User: How does a nanobody hold on to a helical surface where acidic side chains sit among leucines and histidines? Covering a carboxylate costs it its water, so a binder has to offer polar partners while also fitting the greasy parts. The target is an HTH iclR-type domain-containing protein from Alphaproteobacteria.

Target sequence: MREALWALLMDAARSGRTLTYAEVARSLQLPPPHTIHKAALLIEDLMHSQAASNEPQLASFVVSKARGGLPAPGFFILARELGLYDGAGEGAEARAFVEGEHERCRSMY

Starting nanobody: QLQLVESGGGLVQAGGSMRLSCAASRNDGISWIGWHRQAPGKQRELVAKIPVYTKIYADSVKGRFTISRDNTKNTVYLQMNSLKVEDTAVYYCAARDVGLPEIYWGQGTQVTVSS

Backbone model:
């Protein structure tokens, strides 16, 4: 399952596209119930793995339309715990962090 | 809403092995579960944690400790090998729910490594 998530998000990074949490859940064919919640767990697992390897966060390509294209608040909560970002989970600072992660992913993959 | 119960601590000679267990009241919705320790006079530090698939270790225990999960028992294990006196501490099971900032803590179990 982690390999499939990694490949999905790497394709998004290469194509310059973002995905919603619902799109991730559908693309991975996660079984009901609570498929968006299951997707969030897998995304957070990938964040731990990439942080431990000093790799850029592919999770930054998973976003919420309700948040103007920013990742969910949980992304920023975990990013702080991992020592990646200690700013606000919204606004210009959050967008700059996300755009920086997108750029790093694009140059690495 | 998440209860964590540790077991397996005690006294062990340097060079020996010990296995800690943490029984969790559920296994779903957990961002990570793992172990922290606090030695006398020191701050609490991460030892190991296990999100879904990823295993993360503190540098000081890499190669000696192994974290594992048995989802059929909602239990996480810490296998501690080649124990050193410096590993003496209270070991706490800890976990965080996905998307939430709060950490749940167990009551801790004493591990004492004698020379």
């Amino acid at each position: 399952m982690r390999e499939a998530l990694w490949a999905l998000l790497m394709d998004a990074a290469r194509s310059g596209r973002t995905l919603t949490y619902a799109e991730v859940a559908r693309s991975l064919q996660l079984p009901p119930p609570h498929t968006i919640h299951k997707a969030a767990l897998l995304i957070e697992d990938l964040m731990h793995s990439q942080a431990a390897s000093n790799e850029p966060q592919l999770a930054s390509f998973v976003v919420s339309k309700a948040r103007g294209g920013l990742p969910a608040p949980g992304f920023f909560i975990l990013a702080r715990e991992l020592g990646l970002y200690d700013g606000a989970g919204e606004g210009a600072e959050a967008r700059a962090f996300v755009e920086g992660e997108h750029e790093r992913c694009r140059s690495m993959y | 809403q998440l209860q964590l119960v540790e077991s397996g601590g005690g006294l062990v000679q340097a060079g020996g092995s010990m296995r800690l267990s943490c029984a969790a009241s559920r296994n779903d919705g957990i961002s990570w579960i793992g172990w922290h320790r606090q030695a006398p006079g020191k701050q609490r530090e991460l030892v190991a944690k296990i999100p879904v698939y990823t295993k993360i270790y503190a540098d000081s225990v890499k190669g000696r400790f192994t974290i594992s999960r048995d989802n059929t028992k909602n239990t996480v294990y810490l296998q501690m090998n080649s124990l050193k006196v410096e590993d003496t501490a209270v070991y706490y099971c800890a976990a965080r729910d996905v998307g939430l900032p709060e950490i749940y803590w167990g009551q801790g179990t004493q591990v004492t490594v004698s020379s």

Model: Every structure and effect discussed here is a model's prediction, plausible but untested by experiment. Numbering runs sequentially along each chain and follows no antibody scheme. Each variant is built on and compared with the incumbent, the best design so far.

User: Real talk, is L100E with P101A bad news for binding?

Model: No, the prediction is neutral, and the starting design stays. In the binder's CDR3, position 100 only grazes the target's Ile77, as either leucine or glutamate. Pro101 rests against Ile77, while alanine hardly reaches it, suggesting that this contact contributes little.

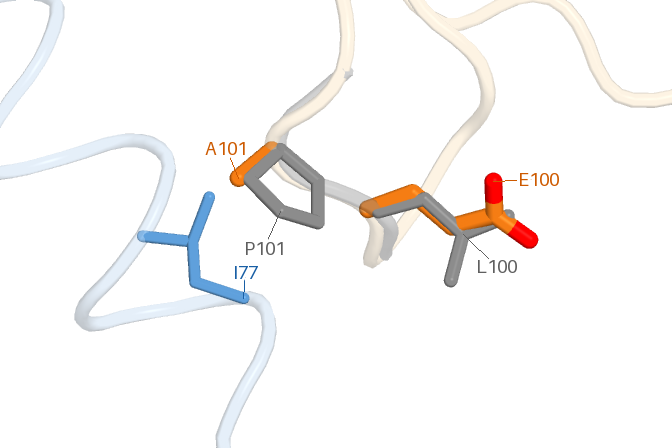
L100E and P101A near the target's Ile77, with old side chains gray, new ones orange and target residues blue. In every panel, a dashed line is a polar contact in that particular model; only those that persist from model to model count as bonds in the text.

User: Would P51K tighten or loosen the grip on the target?

Model: Loosen it greatly, the model predicts. Pro51 in CDR2 sits against the target's Asp45 and His48, and with lysine there is no reliable placement of the binder. A long side chain probably lacks room here, however attractive the nearby acids. Proline stays.

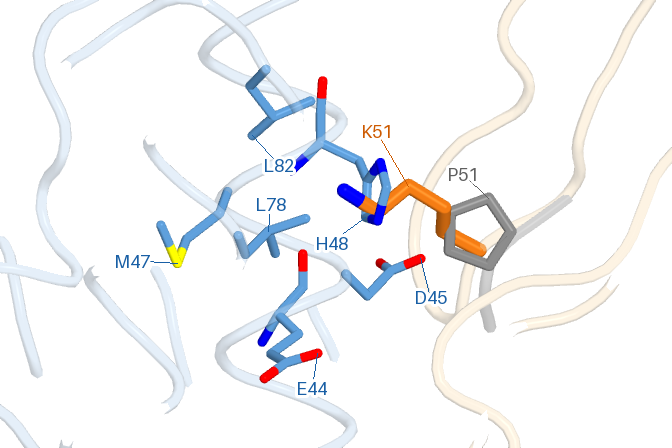
P51K overlaid on the incumbent's pose, near target residues including Glu44, Asp45 and His48.

User: If we make S31T and V52G, do we lose affinity?

Model: Yes, predicted affinity falls steeply, so both are dropped. The binder's Ser31 hydrogen-bonds to the target's Glu44, while its Val52 lies against the target's Leu41 and Asp45. The variant has no dependable pose. Glycine removes packing surface and threonine adds bulk, but their effects cannot be separated.

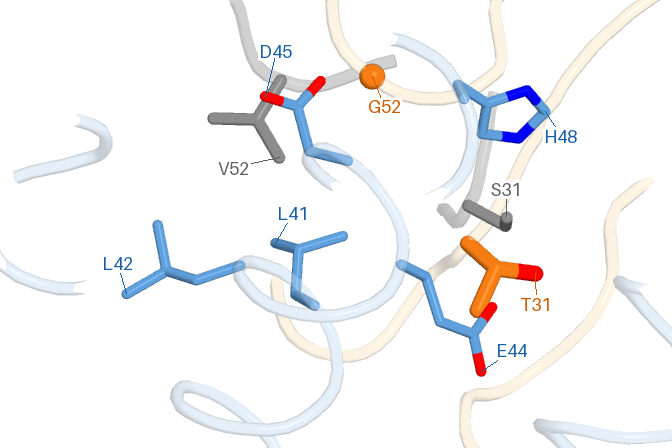
S31T and V52G with the target's Leu41, Leu42, Glu44, Asp45 and His48.

User: Is complex formation favoured or disfavoured by S31R?

Model: Strongly disfavoured in the model. Arginine might seem a natural partner for the target's Glu44, yet replacing serine's short hydrogen bond leaves no convincing complex. This CDR1 position may be too close to the target for so long a residue. Ser31 remains.

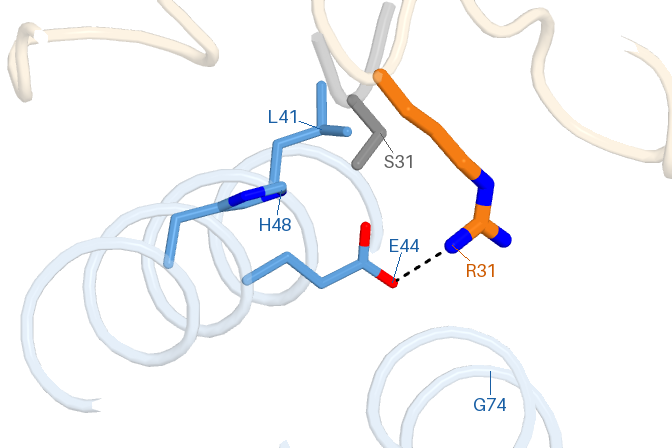
S31R with the target's Leu41, Glu44, His48 and Gly74.

User: So if I introduce R96H, does binding go down?

Model: Yes, it is predicted to drop sharply. Arg96 in CDR3 forms salt bridges with the target's Glu44 and Glu81, whereas the histidine variant cannot be placed with confidence. Shorter and mostly uncharged, histidine is presumably a poor partner for those acids. Arginine is kept.

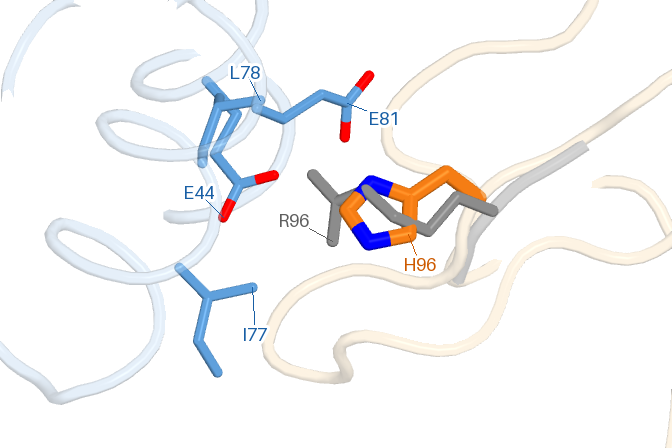
R96H with the target's Glu44, Ile77, Leu78 and Glu81.

User: Is L100I bad news for binding?

Model: No, computed binding is about the same, and the incumbent stands. Isoleucine merely brushes the target's Ile77, as leucine does, which suggests a peripheral position. The binder's Val98 loses contact with the target's Ala40 at no evident cost.

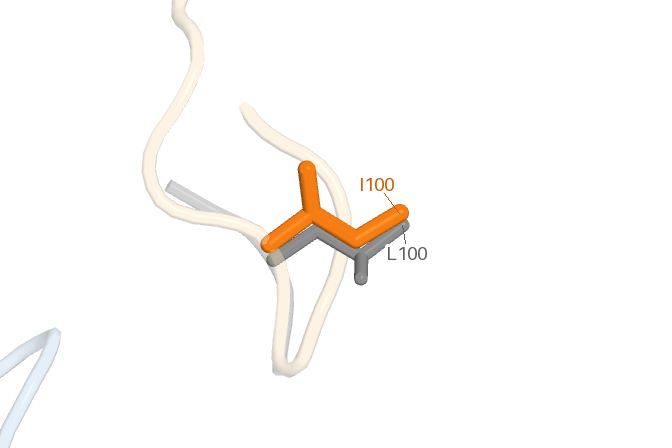
L100I, with no target residue close enough to be drawn.

User: Would T54S tighten or loosen the grip?

Model: Likely neither, by the prediction, so threonine stays. Serine at this CDR2 position keeps hydrogen bonds to the target's Arg2 and Asp45, but loses the one to Asp45's backbone and the packing against His48 and Ser49. Elsewhere, the binder's Lys49 loses its salt bridge to the target's Glu81. New contacts may compensate: the binder's Ser31 and Lys49 hydrogen-bond to the target's His48, and its Ile56 meets the target's Ala52.

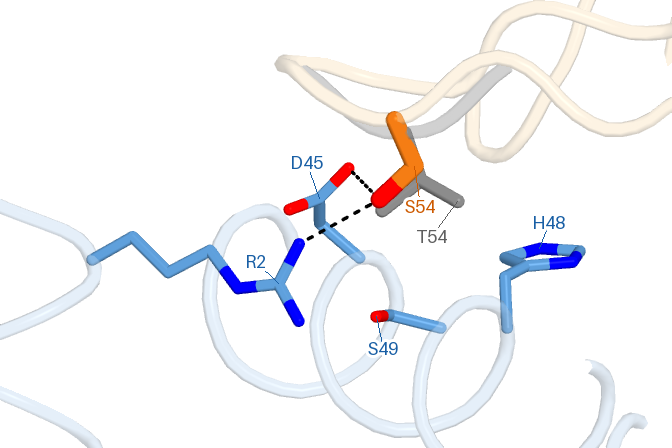
T54S with the target's Arg2, Asp45, His48 and Ser49.

User: If we make V52I and L100E, do we lose affinity?

Model: No, we gain predicted affinity, and this becomes the incumbent. The binder's Ile52 keeps valine's contacts with the target's Leu41 and Asp45 and also reaches Leu42, while Glu100 still only skims the target's Ile77. The binder's Lys49 adds a hydrogen bond to the target's His48, and its Val98 now touches the target's His37. Fuller coverage of the leucines is a plausible cause, though neither change is tested alone.

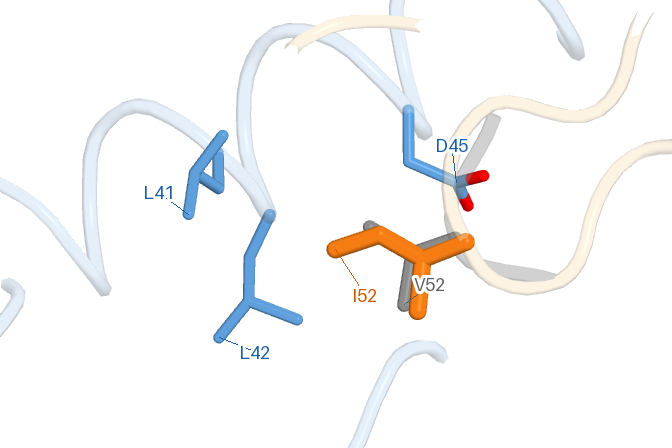
V52I with the target's Leu41, Leu42 and Asp45.

User: Is complex formation favoured or disfavoured by Y53M with P101M?

Model: Disfavoured, as modelled, and neither is kept. Tyr53 in CDR2 spreads across the target's Met1, Arg2, Leu42 and Asp45. Methionine retains only the Arg2 packing and the backbone hydrogen bond to Asp45. The binder's Met101 touches the target's Ile77 as proline does, and its Gly99 gains a backbone bond to the target's Glu44. Losing the broad ring may be the cost, but the pairing leaves that open.

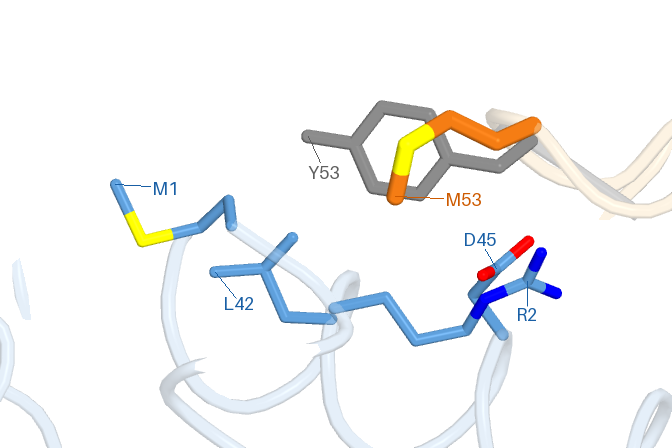
Y53M with the target's Met1, Arg2, Leu42 and Asp45.

User: So if I introduce R96K, does binding go down?

Model: Yes, predicted binding plunges, so the change is discarded. In this incumbent, the binder's Arg96 pairs with the target's Glu81, and with lysine no trustworthy pose emerges. Charge alone seems insufficient. Arginine's reach and its flat group of hydrogen-bond donors may both matter.

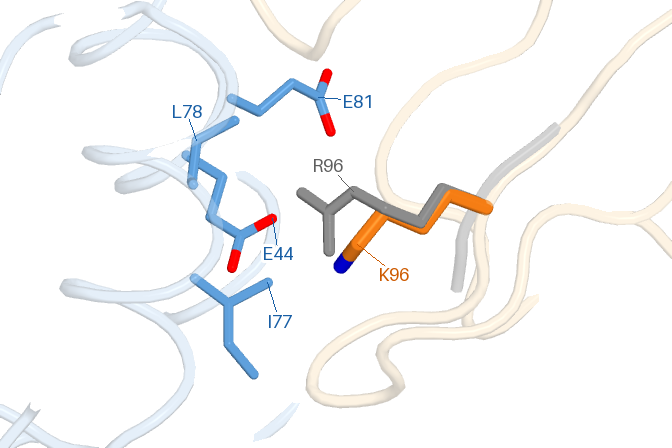
R96K overlaid on the incumbent's pose, with the target's Glu44, Ile77, Leu78 and Glu81.

User: Real talk, is R96N bad news for binding?

Model: Yes, modelled binding suffers badly. Asparagine can donate hydrogen bonds, but it is short and neutral, so it cannot replace the salt bridge to the target's Glu81. The binder's placement is again uncertain, and Arg96 stays.

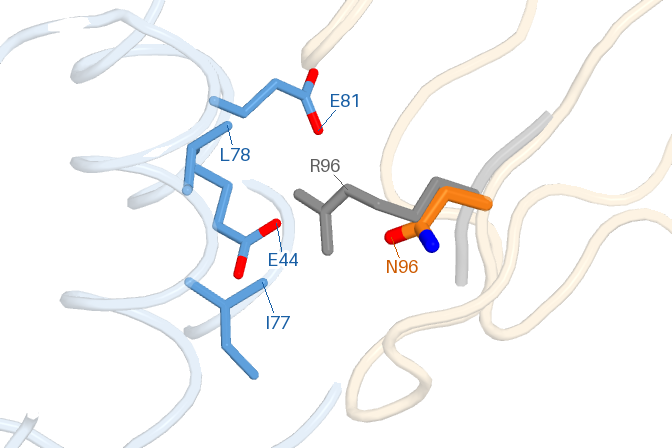
R96N overlaid on the incumbent's pose, with the target's Glu44, Ile77, Leu78 and Glu81.

User: Would I33M tighten or loosen the grip?

Model: Tighten it, the model says, so I33M joins the incumbent. Neither residue at this CDR1 position has a steady target contact. Elsewhere, the binder's Arg96 gains packing against the target's Glu81 and its Gly99 a backbone hydrogen bond to the target's Glu44, while its Tyr53 leaves the target's Met1. The effect may be indirect, through how the loops sit, but the contacts don't establish that.

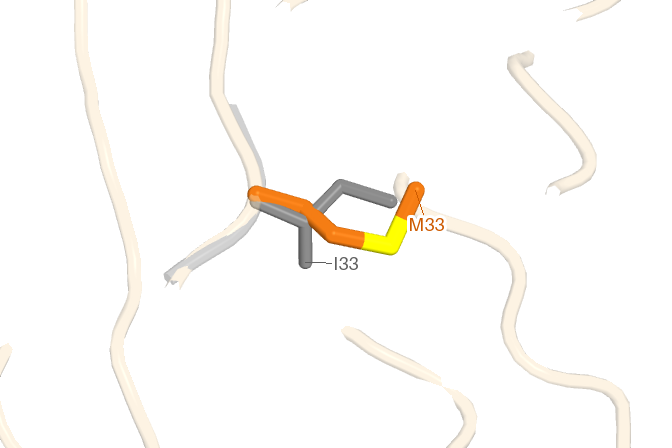
I33M, with no target residue close enough to be drawn.

User: If we make P51Y, do we lose affinity?

Model: Yes, computed affinity falls a long way, and the incumbent stands. Proline's compact fit against the target's Asp45 and His48 gives way to a complex the model cannot settle. As with lysine, crowding is the likely reason.

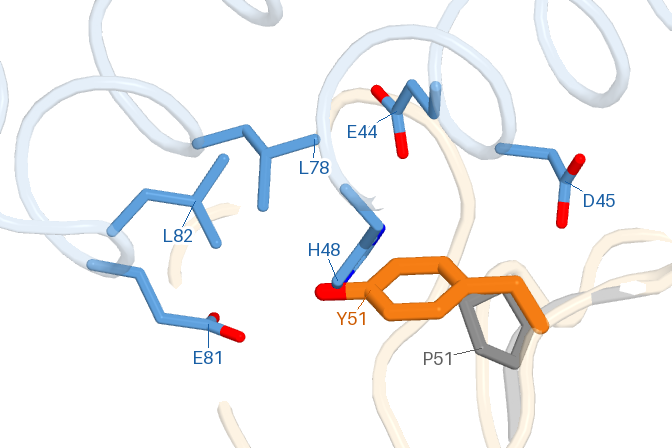
P51Y overlaid on the incumbent's pose, near target residues including Asp45, His48 and Glu81.

User: Is complex formation favoured or disfavoured by I52F?

Model: Heavily disfavoured in the prediction, so isoleucine stays. Phenylalanine keeps the contacts with the target's Leu42 and Asp45 but loses Leu41. The binder's Thr54, Val98 and Gly99 also lose contacts with the target's His48, Ala40 and Glu44, respectively. The rigid ring probably fits poorly enough to disturb both CDR2 and CDR3.

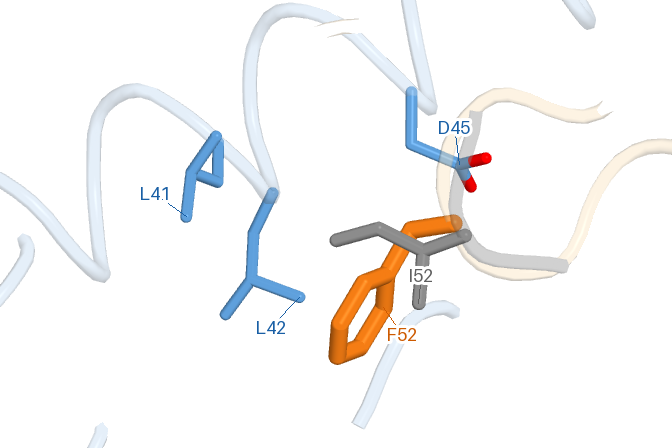
I52F with the target's Leu41, Leu42 and Asp45.

User: So if I introduce P101W, does binding go down?

Model: Yes, it is expected to drop, and proline is retained. Tryptophan still lies against the target's Ile77, but the binder's Val98 leaves the target's Ala40, and its Gly99 loses the bond to the target's Glu44. The extra bulk finds no new partner and may shift CDR3.

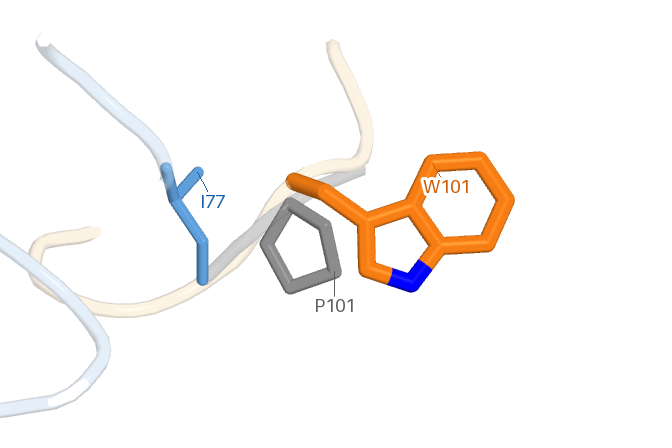
P101W with the target's Ile77.

User: Is P51H together with R96K bad news for binding?

Model: Yes, predicted binding suffers greatly, and both are dropped. The local contacts don't explain it: the binder's His51 keeps proline's contacts and adds a hydrogen bond to the target's His48, and its Lys96 keeps the bridge to the target's Glu81. However, the binder's Trp32 and Lys49 lose packing against Glu81 and His48, respectively. R96K is already damaging alone, so histidine's share is unclear.

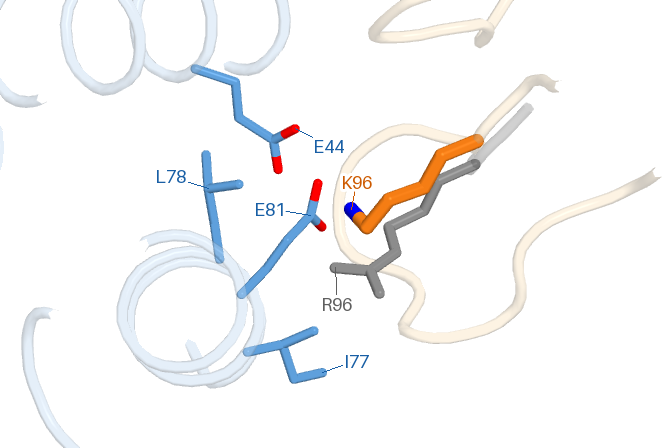
R96K with the target's Glu44, Ile77, Leu78 and Glu81.

User: On the present incumbent, would T54S tighten or loosen the grip?

Model: Loosen it, according to the model, so threonine stays. The binder's Thr54 hydrogen-bonds to the target's Asp45 and rests against His48 and Ser49, whereas serine only bonds to the target's Arg2. Unlike before, the Asp45 bonds all vanish and nothing is gained elsewhere, which may explain why a once neutral change now costs something.

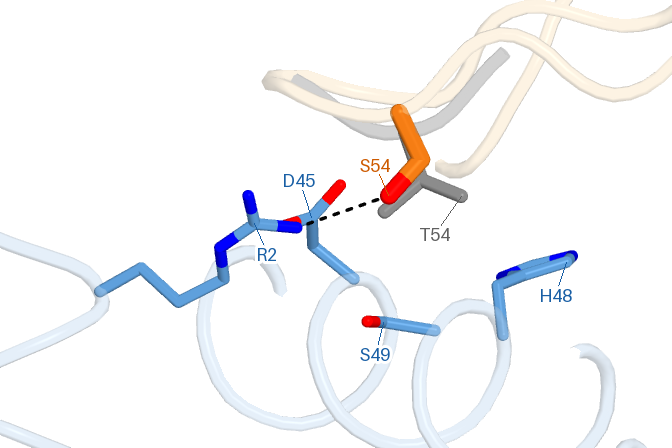
T54S with the target's Arg2, Asp45, His48 and Ser49.

User: If we make P51A, do we lose affinity?

Model: No, we gain a great deal of predicted affinity, and the change is carried forward. Alanine touches the target's Asp45 and His48 just as proline does. The binder's Ile52 and Arg96 even lose packing against the target's Leu42 and Glu81, so the contacts don't account for the gain. Perhaps a smaller residue with a freer backbone lets CDR2 settle with less strain.

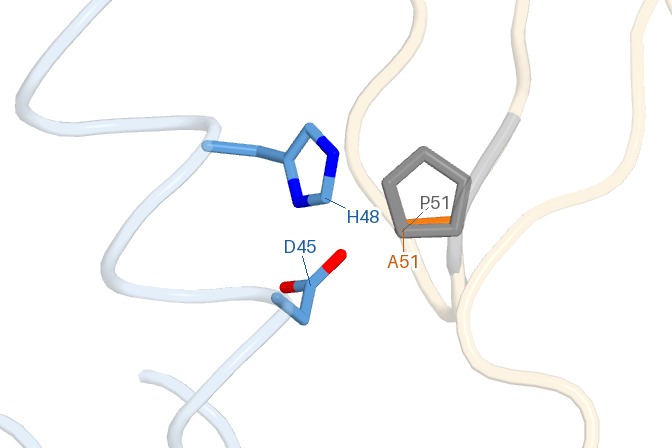
P51A with the target's Asp45 and His48.

User: Which design comes out best overall?

Model: The one carrying I33M, P51A, V52I and L100E. It is predicted to bind far better than the start, with a confidently modelled interface.

Its sequence: QLQLVESGGGLVQAGGSMRLSCAASRNDGISWMGWHRQAPGKQRELVAKIAIYTKIYADSVKGRFTISRDNTKNTVYLQMNSLKVEDTAVYYCAARDVGEPEIYWGQGTQVTVSS

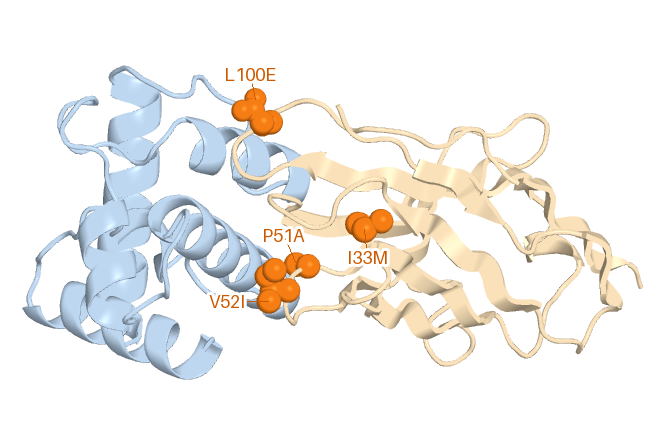
The whole final complex, with the target pale blue, the binder pale orange and the side chains that differ from the start as orange spheres.

User: What does this target want from a binder?

Model: The predictions favour well-placed partners for its acids. The target's Glu81 takes salt bridges from the binder's Lys49 and Arg96 and a hydrogen bond from Trp32. The target's Glu44 bonds to the binder's Ser31 and Gly99 backbone, and its Asp45 to the backbone of binder positions 52 to 54 and the Thr54 hydroxyl.

Around those bonds, they favour closely fitted binder side chains: alanine at 51, a branched aliphatic residue at 52 against the target's Leu41, probably tyrosine at 53, and threonine at 54. Val98 adds nonpolar contact, methionine at 33 appears to help indirectly, and position 100 seems tolerant.

They argue against long or bulky residues at 31 and 51, phenylalanine at 52, tryptophan at 101, and replacing Arg96, even with lysine. On this acidic surface, positive charge appears to help only where its shape fits.